User: The target is an anti-anti-sigma factor from Bacteria candidate phyla: MADTFQVTVRKEPNYAVLYTDGYINNTGGEKIAQECYKMLDEGIKNFILNLAKSPIVNSVGIAVLIELIERVREDGEKVIFCNCTPVISKTFKIMGLTQYAELYNDEKEAVAHIHS

The starting antibody Fv, numbered sequentially along each chain, is: VH: DVQLQESGPSLVKPSQTLSLTCSVTGDSIRRHLWSWIRKFPGNRLEYMGYVHSERFKIYNPSLKSRISITRDTSKNQYYLDLNSVTTEDTATYYCANWDLDYWGQGTLVTVSA VL: DIVLTQSPATLSVTPGNSVSLSCRASQSDDNNLHWYQQKSHESPRLLIKFASQLVSGIPSRFSGSGSGTDFTLSINSVETEDFGMYFCQQYDDGIATFGGGTKLEIK

Folding the sequences together gives this model.
């Protein structure tokens, strides 16, 4: 379904996990960011983006995610990614985002990193 | 549609800093990653780097510490500063988005004593 | 470092004939290769993305093929407006690398 981007959230005491479903373009990126900004205002400082159900991302979606990473760095602690599809992982690599973004294979590794 | 326009000096002396401006219309510069590219005499293209924000920028290693790309969201502009230029920096300079599907018209900068 | 080697450096063709331009990448990267045209006094124009995806608005006489390290841009029945420079391009770690270009000129 075109334009059926969805985000579901699992809140924990020290972090939240966002489960994205769909294309991370500007609209998808903005929905992710708005959820994170809301929770940041509520006092959550760490965000895990679980991208298992997002098949692709484009440069505009990444620009929005970079804005999110910067905002969380200023007002919180970190944004990290897990369960990236091979396509998203490759997109992050070719765009040079892996120098700035923290990526983990799965949610368990991402949670372990937040606790370290 | 996004449109880009380069502006700046056409002549720079060796050892000086080359400074160019890219003016963007049709969208906010916050929504894209923004690049500088140059074309040397002889038709060789060189990607110089991109900027999104103060902390998210990537430069071509070939330019080492000579390059700085910055943006001003209030003016919807981004900038190239290339330090310590030599005649080898003579080129046509283009601004473009990172995807390289929106390009400015290019501006020739000559570095000459 | 990625190196993109384009051949031939110059290709002379009579309008109406078909041509193929070669780009060889020093590292295999699936279909991560893009093609640009630059005519005199114009900015580069994206023709093909991801080896074979024709960009909207580009004439269908242009096509791309290949993957890994060997890529081809084909122009079926060259028109006079097609003369100019052609560049291949790849990304790695945020940086675009361009080939040296092929000049397509009238025979």
């Amino acid at each position: 379904m075109a334009d059926t981007f969805q985000v579901t959230v699992r809140k924990e005491p020290n972090y939240a996990v966002l489960y994205t479903d769909g294309y991370i373009n500007n609209t998808g990126g903005e929905k992710i960011a708005q959820e994170c900004y809301k929770m940041l205002d509520e006092g959550i400082k760490n965000f895990i983006l679980n991208l298992a159900k997002s098949p692709i991302v484009n440069s505009v979606g990444i620009a929005v995610l970079i804005e999110l990473i910067e905002r969380v760095r200023e007002d919180g602690e970190k944004v990290i990614f897990c369960n990236c599809t091979p396509v998203i992982s490759k997109t992050f690599k070719i765009m040079g985002l892996t120098q700035y973004a923290e990526l983990y294979n799965d949610e368990k590794e991402a949670v372990a990193h937040i606790h370290s | 549609d996004v449109q880009l326009q380069e502006s700046g000096p056409s002549l720079v002396k060796p050892s000086q800093t080359l400074s160019l401006t890219c003016s963007v219309t049709g969208d906010s510069i916050r929504r894209h990653l923004w690049s500088w590219i140059r074309k040397f005499p002889g038709n060789r293209l060189e990607y110089m780097g991109y900027v999104h924000s103060e902390r998210f920028k990537i430069y071509n290693p070939s330019l080492k510490s000579r390059i700085s790309i910055t943006r001003d969201t209030s003016k919807n502009q981004y900038y190239l500063d290339l330090n310590s230029v030599t005649t080898e920096d003579t080129a046509t300079y283009y601004c473009a988005n990172w995807d390289l599907d929106y390009w400015g018209q290019g501006t020739l900068v000559t570095v000459s004593a | 470092d990625i190196v993109l080697t384009q051949s031939p450096a110059t290709l002379s063709v009579t309008p109406g004939n078909s041509v193929s331009l070669s780009c060889r990448a020093s590292q295999s990267d699936d279909n991560n290769l893009h093609w640009y045209q630059q005519k005199s006094h114009e900015s580069p124009r994206l023709l093909i993305k991801f080896a074979s995806q024709l960009v909207s608005g580009i004439p269908s006489r242009f096509s791309g093929s290949g993957s890994g390290t060997d890529f081809t841009l084909s122009i079926n029945s060259v028109e006079t407006e097609d003369f100019g420079m052609y560049f291949c391009q790849q990304y790695d770690d945020g940086i675009a690398t361009f080939g040296g270009g092929t000049k397509l000129e009238i025979k």

Advisor: All structures and outcomes here are computed predictions, with no experimental confirmation.

User: The first step is H:R30Y+H:F56L, where H: and L: mark the heavy and light chains and target residues have no prefix. H:R30 forms a salt bridge with E67, and H:F56 rests against I66, I69, E70, L97 and Y100. Is the pair predicted to favour binding or disfavour it?

Advisor: It is predicted to disfavour it, so the starting design remains the current lead. H:Y30 only grazes V60, and H:L56 reaches just A63 and I66. The lost salt bridge and reduced packing may both contribute.

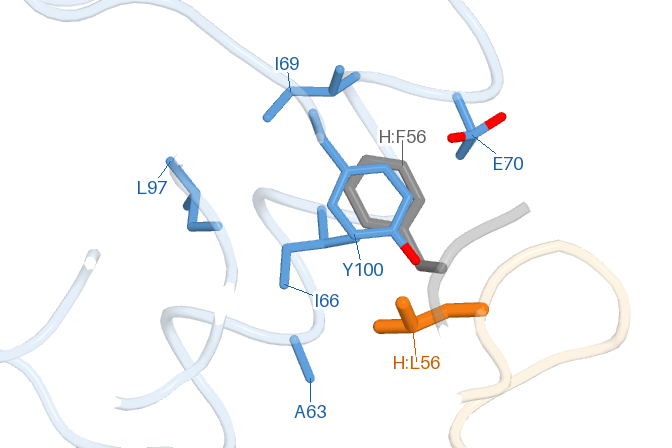
H:F56L near I66, I69 and Y100, with the old side chain gray, the new one orange and target residues blue. Only one of the repeated predictions is pictured each time, with dashes for its possible hydrogen bonds; a bond that most other predictions lack is treated as absent in the text.

User: In L:Y91K+L:D93N, the old tyrosine leans on I94, and the aspartate holds K93 through packing, a salt bridge and a backbone hydrogen bond. Should we expect a downgrade?

Advisor: No, a predicted upgrade, and it becomes the current lead. L:K91 still meets I94, while L:N93 gives up the salt bridge but pairs its backbone with both K93 and I94. Closer backbone pairing may outweigh the lost charge attraction.

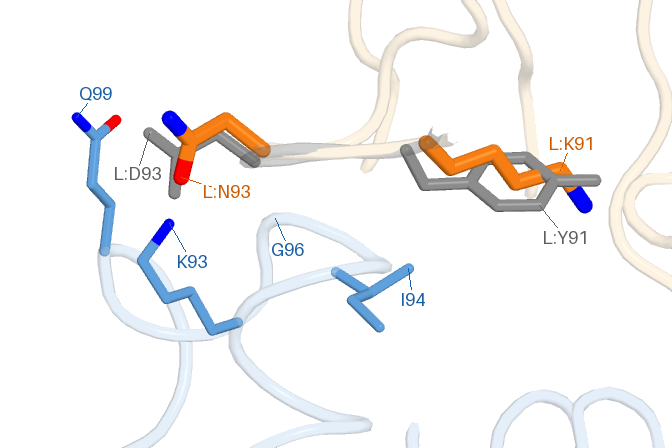
L:Y91K+L:D93N beside K93, I94, G96 and Q99.

User: H:H52 hydrogen-bonds to the A63 backbone and contacts A63, I66 and E67, while H:W98 covers S59, I94 and M95. Is H:H52F+H:W98N modelled as tighter or looser than the current lead?

Advisor: Neither; predicted affinity is about the same, so the pair is dropped. H:F52 keeps the same neighbours without the hydrogen bond, and H:N98 only brushes M95. A new salt bridge from H:R31 to E67 may offset the lost packing.

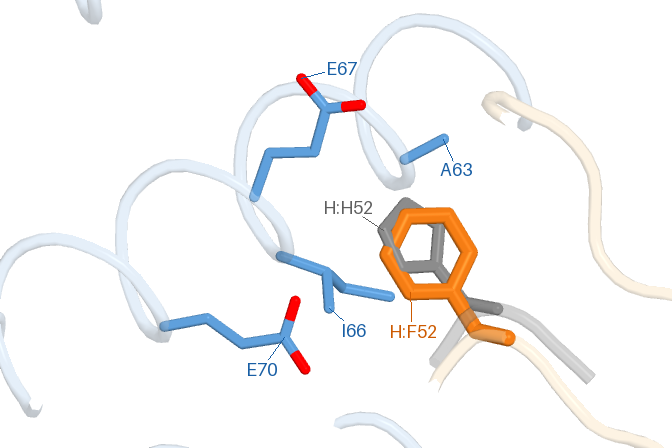
H:H52F among A63, I66, E67 and E70.

User: H:F56 lies against I66, L97 and Y100, and H:I58 against G96. I only have budget for predicted improvements. Does H:F56Y+H:I58L qualify?

Advisor: It doesn't; predicted binding falls sharply. The variant cannot be placed reliably on the target, so no contacts explain the result. A hydroxyl may be unwelcome in this largely nonpolar patch, or leucine's branching may fit poorly against G96.

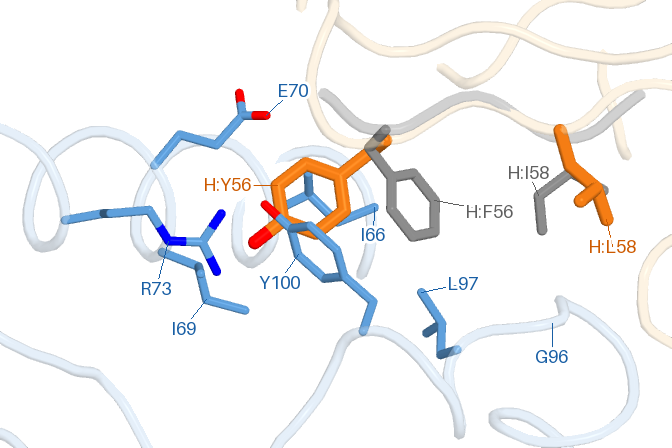
H:F56Y+H:I58L laid onto the earlier design's pose, near I66, G96, L97 and Y100.

User: H:H52 sits on A63, I66 and E67, and H:K57 has no consistent partner. Quick question: does H:H52F+H:K57L improve predicted binding?

Advisor: Yes, predicted binding goes up, making this the current lead. H:F52 extends its packing to E70, the H:L57 backbone hydrogen-bonds to Y100, and H:R31 pairs with E67. The phenyl ring probably suits the helix's nonpolar side chains and glutamate stems, though neither mutation is tested alone.

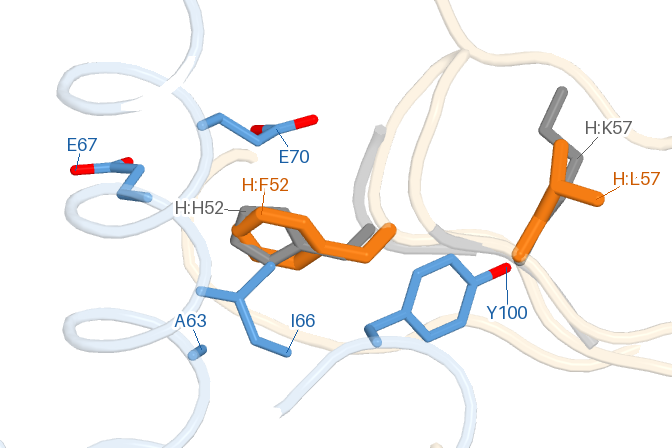
H:H52F+H:K57L with A63, I66, E67, E70 and Y100.

User: H:R30F+L:K91I replaces the arginine paired with E67 and the lysine resting on I94. Do the predictions favour it or disfavour it?

Advisor: They disfavour it, and the current lead stays. H:F30 hardly reaches E67, L:I91 keeps the I94 contact, and H:D99 loses its hydrogen bond to S59. The lost polar contacts may lack adequate compensation here.

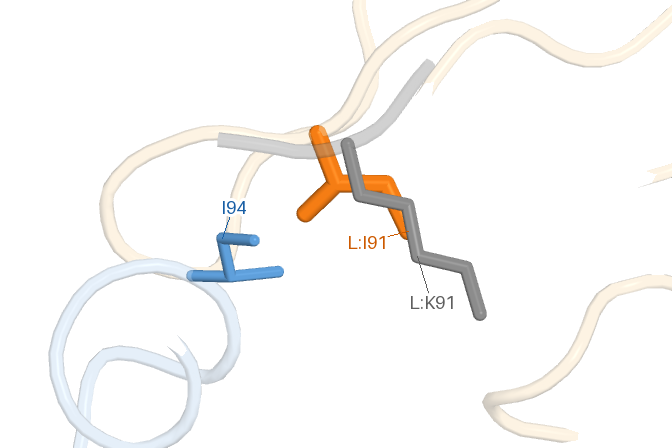
L:K91I next to I94.

User: H:Y50 hydrogen-bonds to the M95 backbone, and L:N32 sits against I94. Should H:Y50L+L:N32S be considered a downgrade?

Advisor: Yes, a predicted downgrade. H:L50 finds no lasting partner, and L:S32 only skims I94. Leucine has no hydroxyl to offer and serine is shorter than asparagine, so the hold around I94 and M95 probably loosens.

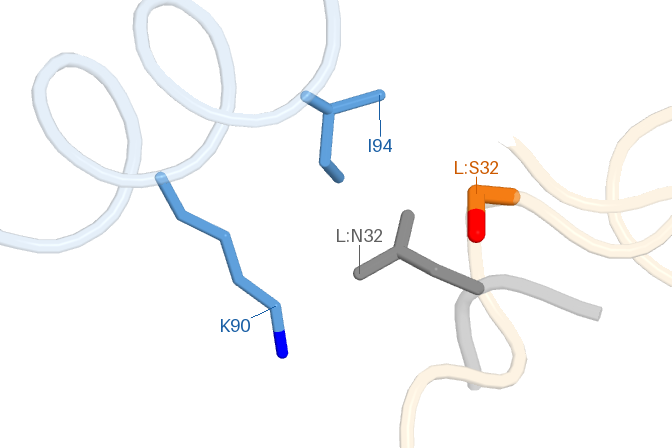
L:N32S near K90 and I94.

User: In the current lead, H:R30 still pairs with E67, and H:F56 touches I66, I69, E70 and Y100. Is H:R30Y+H:F56A expected to be a tighter or a looser binder?

Advisor: Tighter, by prediction, and both mutations carry forward. H:Y30 makes no regular contact, H:A56 nestles against I66 and E67, and H:L33 and H:F52 now reach V60. The small alanine may let the heavy chain settle differently on the helix. H:R30Y also appears in the losing first step, but the background differs, so alanine cannot take sole credit.

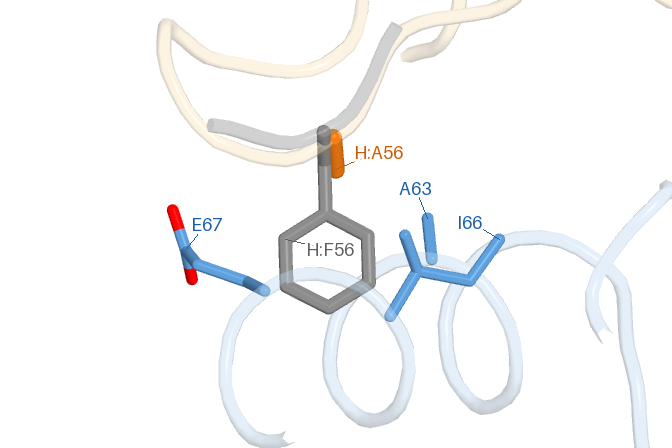
H:F56A with A63, I66 and E67, the old binder laid onto the new pose.

User: L:D30 forms a salt bridge with K90, and the L:N93 backbone bonds to K93 and Q99. Does L:D30N+L:N93L earn a place in my budget?

Advisor: It doesn't; predicted binding drops steeply. L:N30 scarcely meets K90, while L:L93 lies against K93 and keeps that backbone bond but loses the one to Q99. Removing the charge facing K90 is a plausible cause, alongside that lost bond.

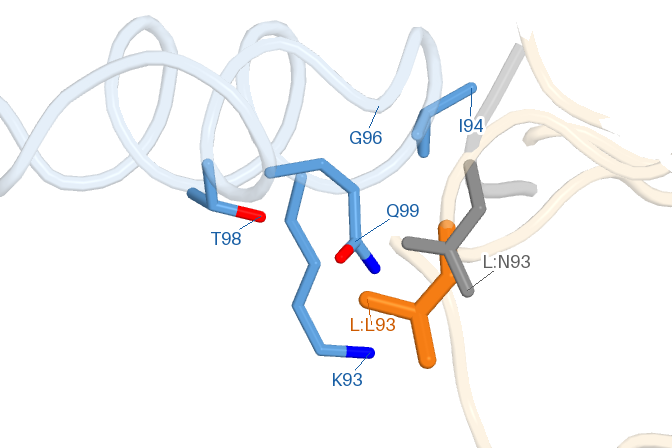
L:N93L near K93, I94 and Q99.

User: H:R55 stretches along E67, E70 and the like-charged R71, and pairs with E74; L:I95 just brushes I94. Does H:R55P+L:I95L bind better in the predictions?

Advisor: No, it is predicted to bind far worse. Neither new residue engages the target consistently, and H:A56 comes away from I66 and E67. Proline lacks arginine's reach and charge, and may also distort the loop.

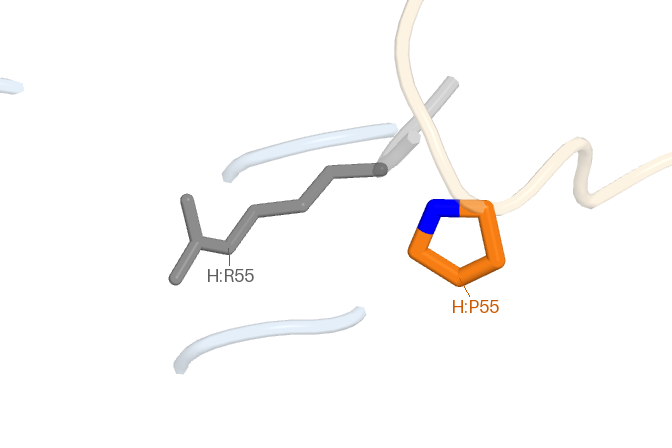
H:R55P, with the old binder laid onto the new pose and no target residue close enough to draw.

User: H:S53E+L:D30L changes a serine hydrogen-bonded to E67 and the aspartate paired with K90. Is that expected to favour binding or disfavour it?

Advisor: It is expected to disfavour it strongly. H:E53 makes only marginal contact with E67, and L:L30 rests on K90 without a salt bridge. Both probably match the target's charges poorly: an acid faces an acid, and a hydrocarbon faces a lysine.

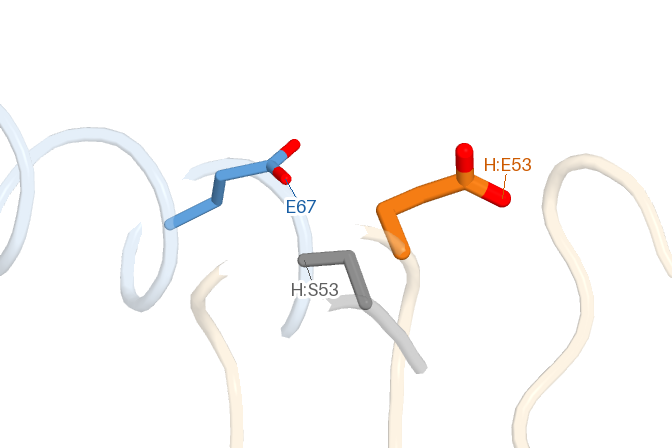
H:S53E beside E67.

User: H:A56 fits against I66 and E67, and the H:L57 backbone bonds to Y100. Would H:A56R+H:L57F count as a downgrade?

Advisor: Yes, a large predicted downgrade. H:R56 keeps both neighbours and adds a salt bridge to E70, but H:F57 loses Y100, H:Y50 loses its M95 bond, and H:R55 leaves E67 and E70. The added bulk seems to displace the loop, costing more than the salt bridge returns.

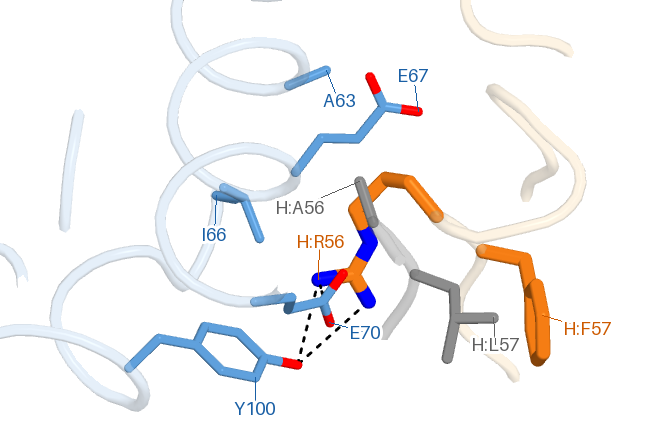
H:A56R+H:L57F with I66, E67, E70 and Y100.

User: H:S53 hydrogen-bonds to E67, and L:G94 pairs backbone to backbone with I94. Does H:S53Y+L:G94V come out tighter or looser in the modelling?

Advisor: Far looser, by prediction, and its placement is too uncertain to read contacts from. Both mutations enlarge small residues that sit close to the target, so crowding is a reasonable guess.

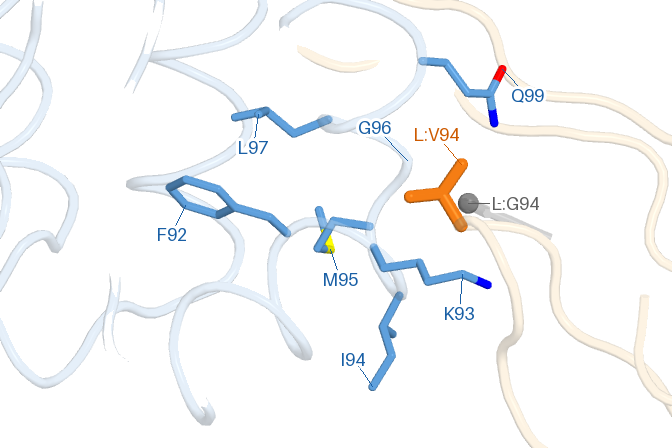
L:G94V laid onto the earlier design's pose, near K93, I94, M95 and G96.

User: H:W98 rests on M95, and L:K91 now only grazes I94. With my budget reserved for predicted gains, does H:W98Q+L:K91F qualify?

Advisor: It doesn't; predicted binding goes down. H:Q98 touches S59 and M95 and hydrogen-bonds to S59, while L:F91 stays at the fringe of I94. These contacts don't explain the decline.

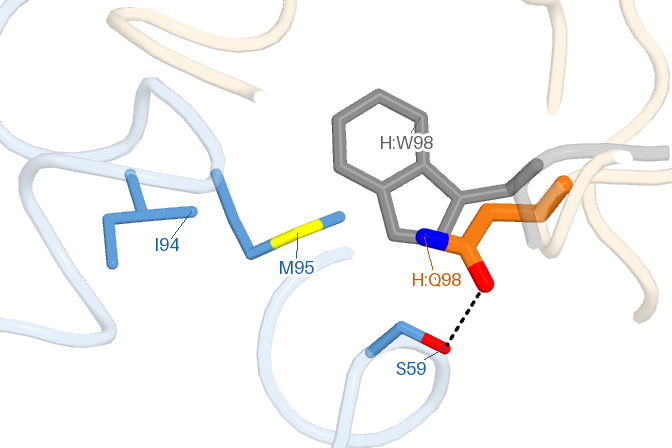
H:W98Q with S59, I94 and M95.

User: H:L57 has its backbone bond to Y100, and L:D92 forms a salt bridge with K93. Briefly, does H:L57R+L:D92E raise predicted binding?

Advisor: No, predicted binding is far worse. H:R57 keeps the Y100 bond, but L:E92 merely skims K93 and I94, and H:L33 and H:F52 lose V60. Glutamate's extra length may misplace its charge, though the arginine could share the blame.

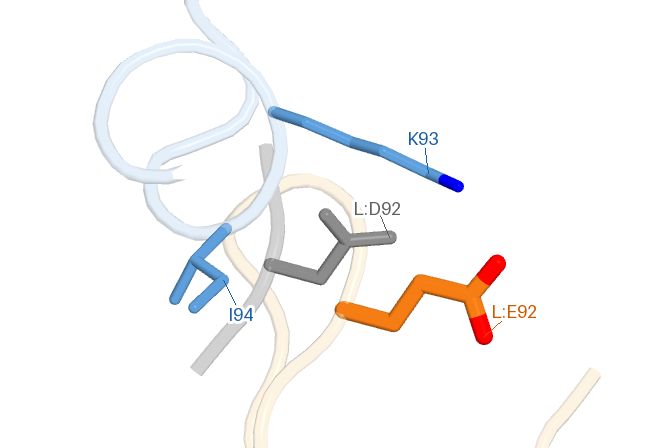
L:D92E beside K93 and I94.

User: H:Y50P+H:L57F alters the residues hydrogen-bonded to M95 and Y100, respectively. Does it favour or disfavour modelled binding?

Advisor: It disfavours modelled binding. H:F57 retains the Y100 bond, but H:P50 loses M95, and H:R31 loses its salt bridges to E30 and E67. As with leucine at H:50, the missing tyrosine hydroxyl is a likely contributor.

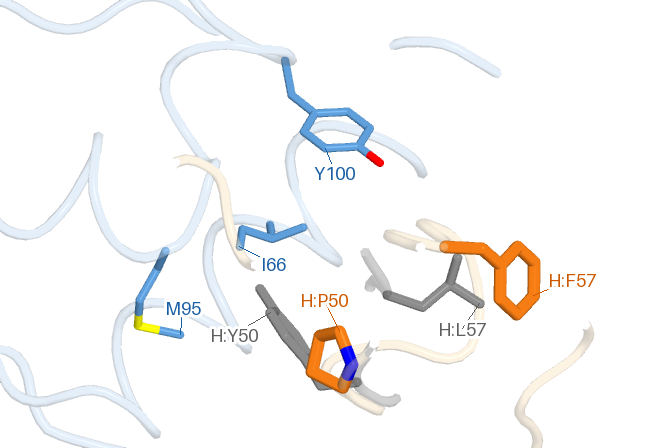
H:Y50P+H:L57F near I66, M95 and Y100.

User: H:L57 bonds to Y100 through its backbone, and L:K91 lightly touches I94. Is H:L57K+L:K91R a downgrade from the current lead?

Advisor: Yes, a predicted downgrade. H:K57 keeps the Y100 bond and L:R91 settles against I94, so the contacts offer no clear reason.

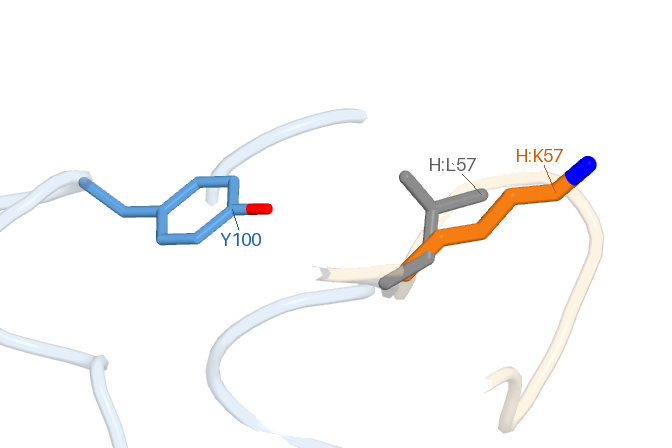
H:L57K next to Y100.

User: Which design is best overall?

Advisor: The one carrying H:R30Y+H:H52F+H:F56A+H:K57L+L:Y91K+L:D93N, which has a confidently modelled interface and is predicted to bind far better than the start: VH: DVQLQESGPSLVKPSQTLSLTCSVTGDSIYRHLWSWIRKFPGNRLEYMGYVFSERALIYNPSLKSRISITRDTSKNQYYLDLNSVTTEDTATYYCANWDLDYWGQGTLVTVSA VL: DIVLTQSPATLSVTPGNSVSLSCRASQSDDNNLHWYQQKSHESPRLLIKFASQLVSGIPSRFSGSGSGTDFTLSINSVETEDFGMYFCQQKDNGIATFGGGTKLEIK

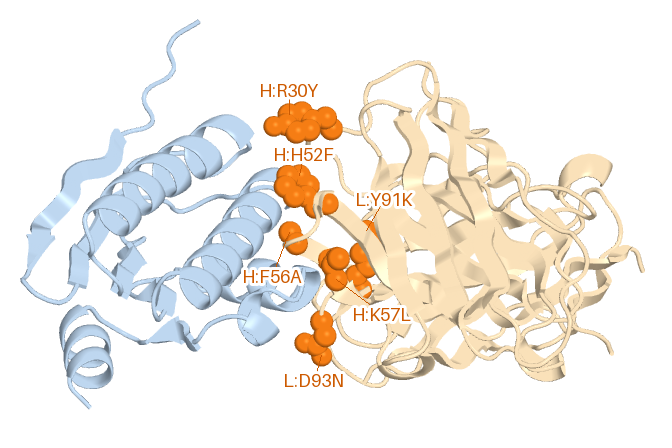
The whole final complex, with the target pale blue, the binder pale orange and side chains that differ from the start as orange spheres.

User: What does this target want from a binder?

Advisor: Mutations come in pairs throughout, so preferences at single positions are inferences. Along the helix from S59 to E74, the predictions favour nonpolar packing by H:L33 and H:F52 around V60 and A63, with small residues at H:53 and H:56. They also favour polar partners for the glutamates: H:R31 for E30 and E67, H:S53 for E67, and H:R55 for E74.

From K90 to Y100, they favour aspartates facing the lysines, with L:D29 and L:D30 at K90 and L:D92 at K93. L:N93 and L:G94 pair with the target's backbone, H:Y50 and H:W98 hold M95, and H:L57 and H:I58 meet Y100. Leucine at H:57 and lysine at L:91 accompany the better results, although their contacts don't show why.

The predictions argue against neutralising L:D30, lengthening L:D92, placing an acid opposite E67 or removing H:Y50. They also discourage proline at H:55 and added bulk at H:53, H:56 or L:94.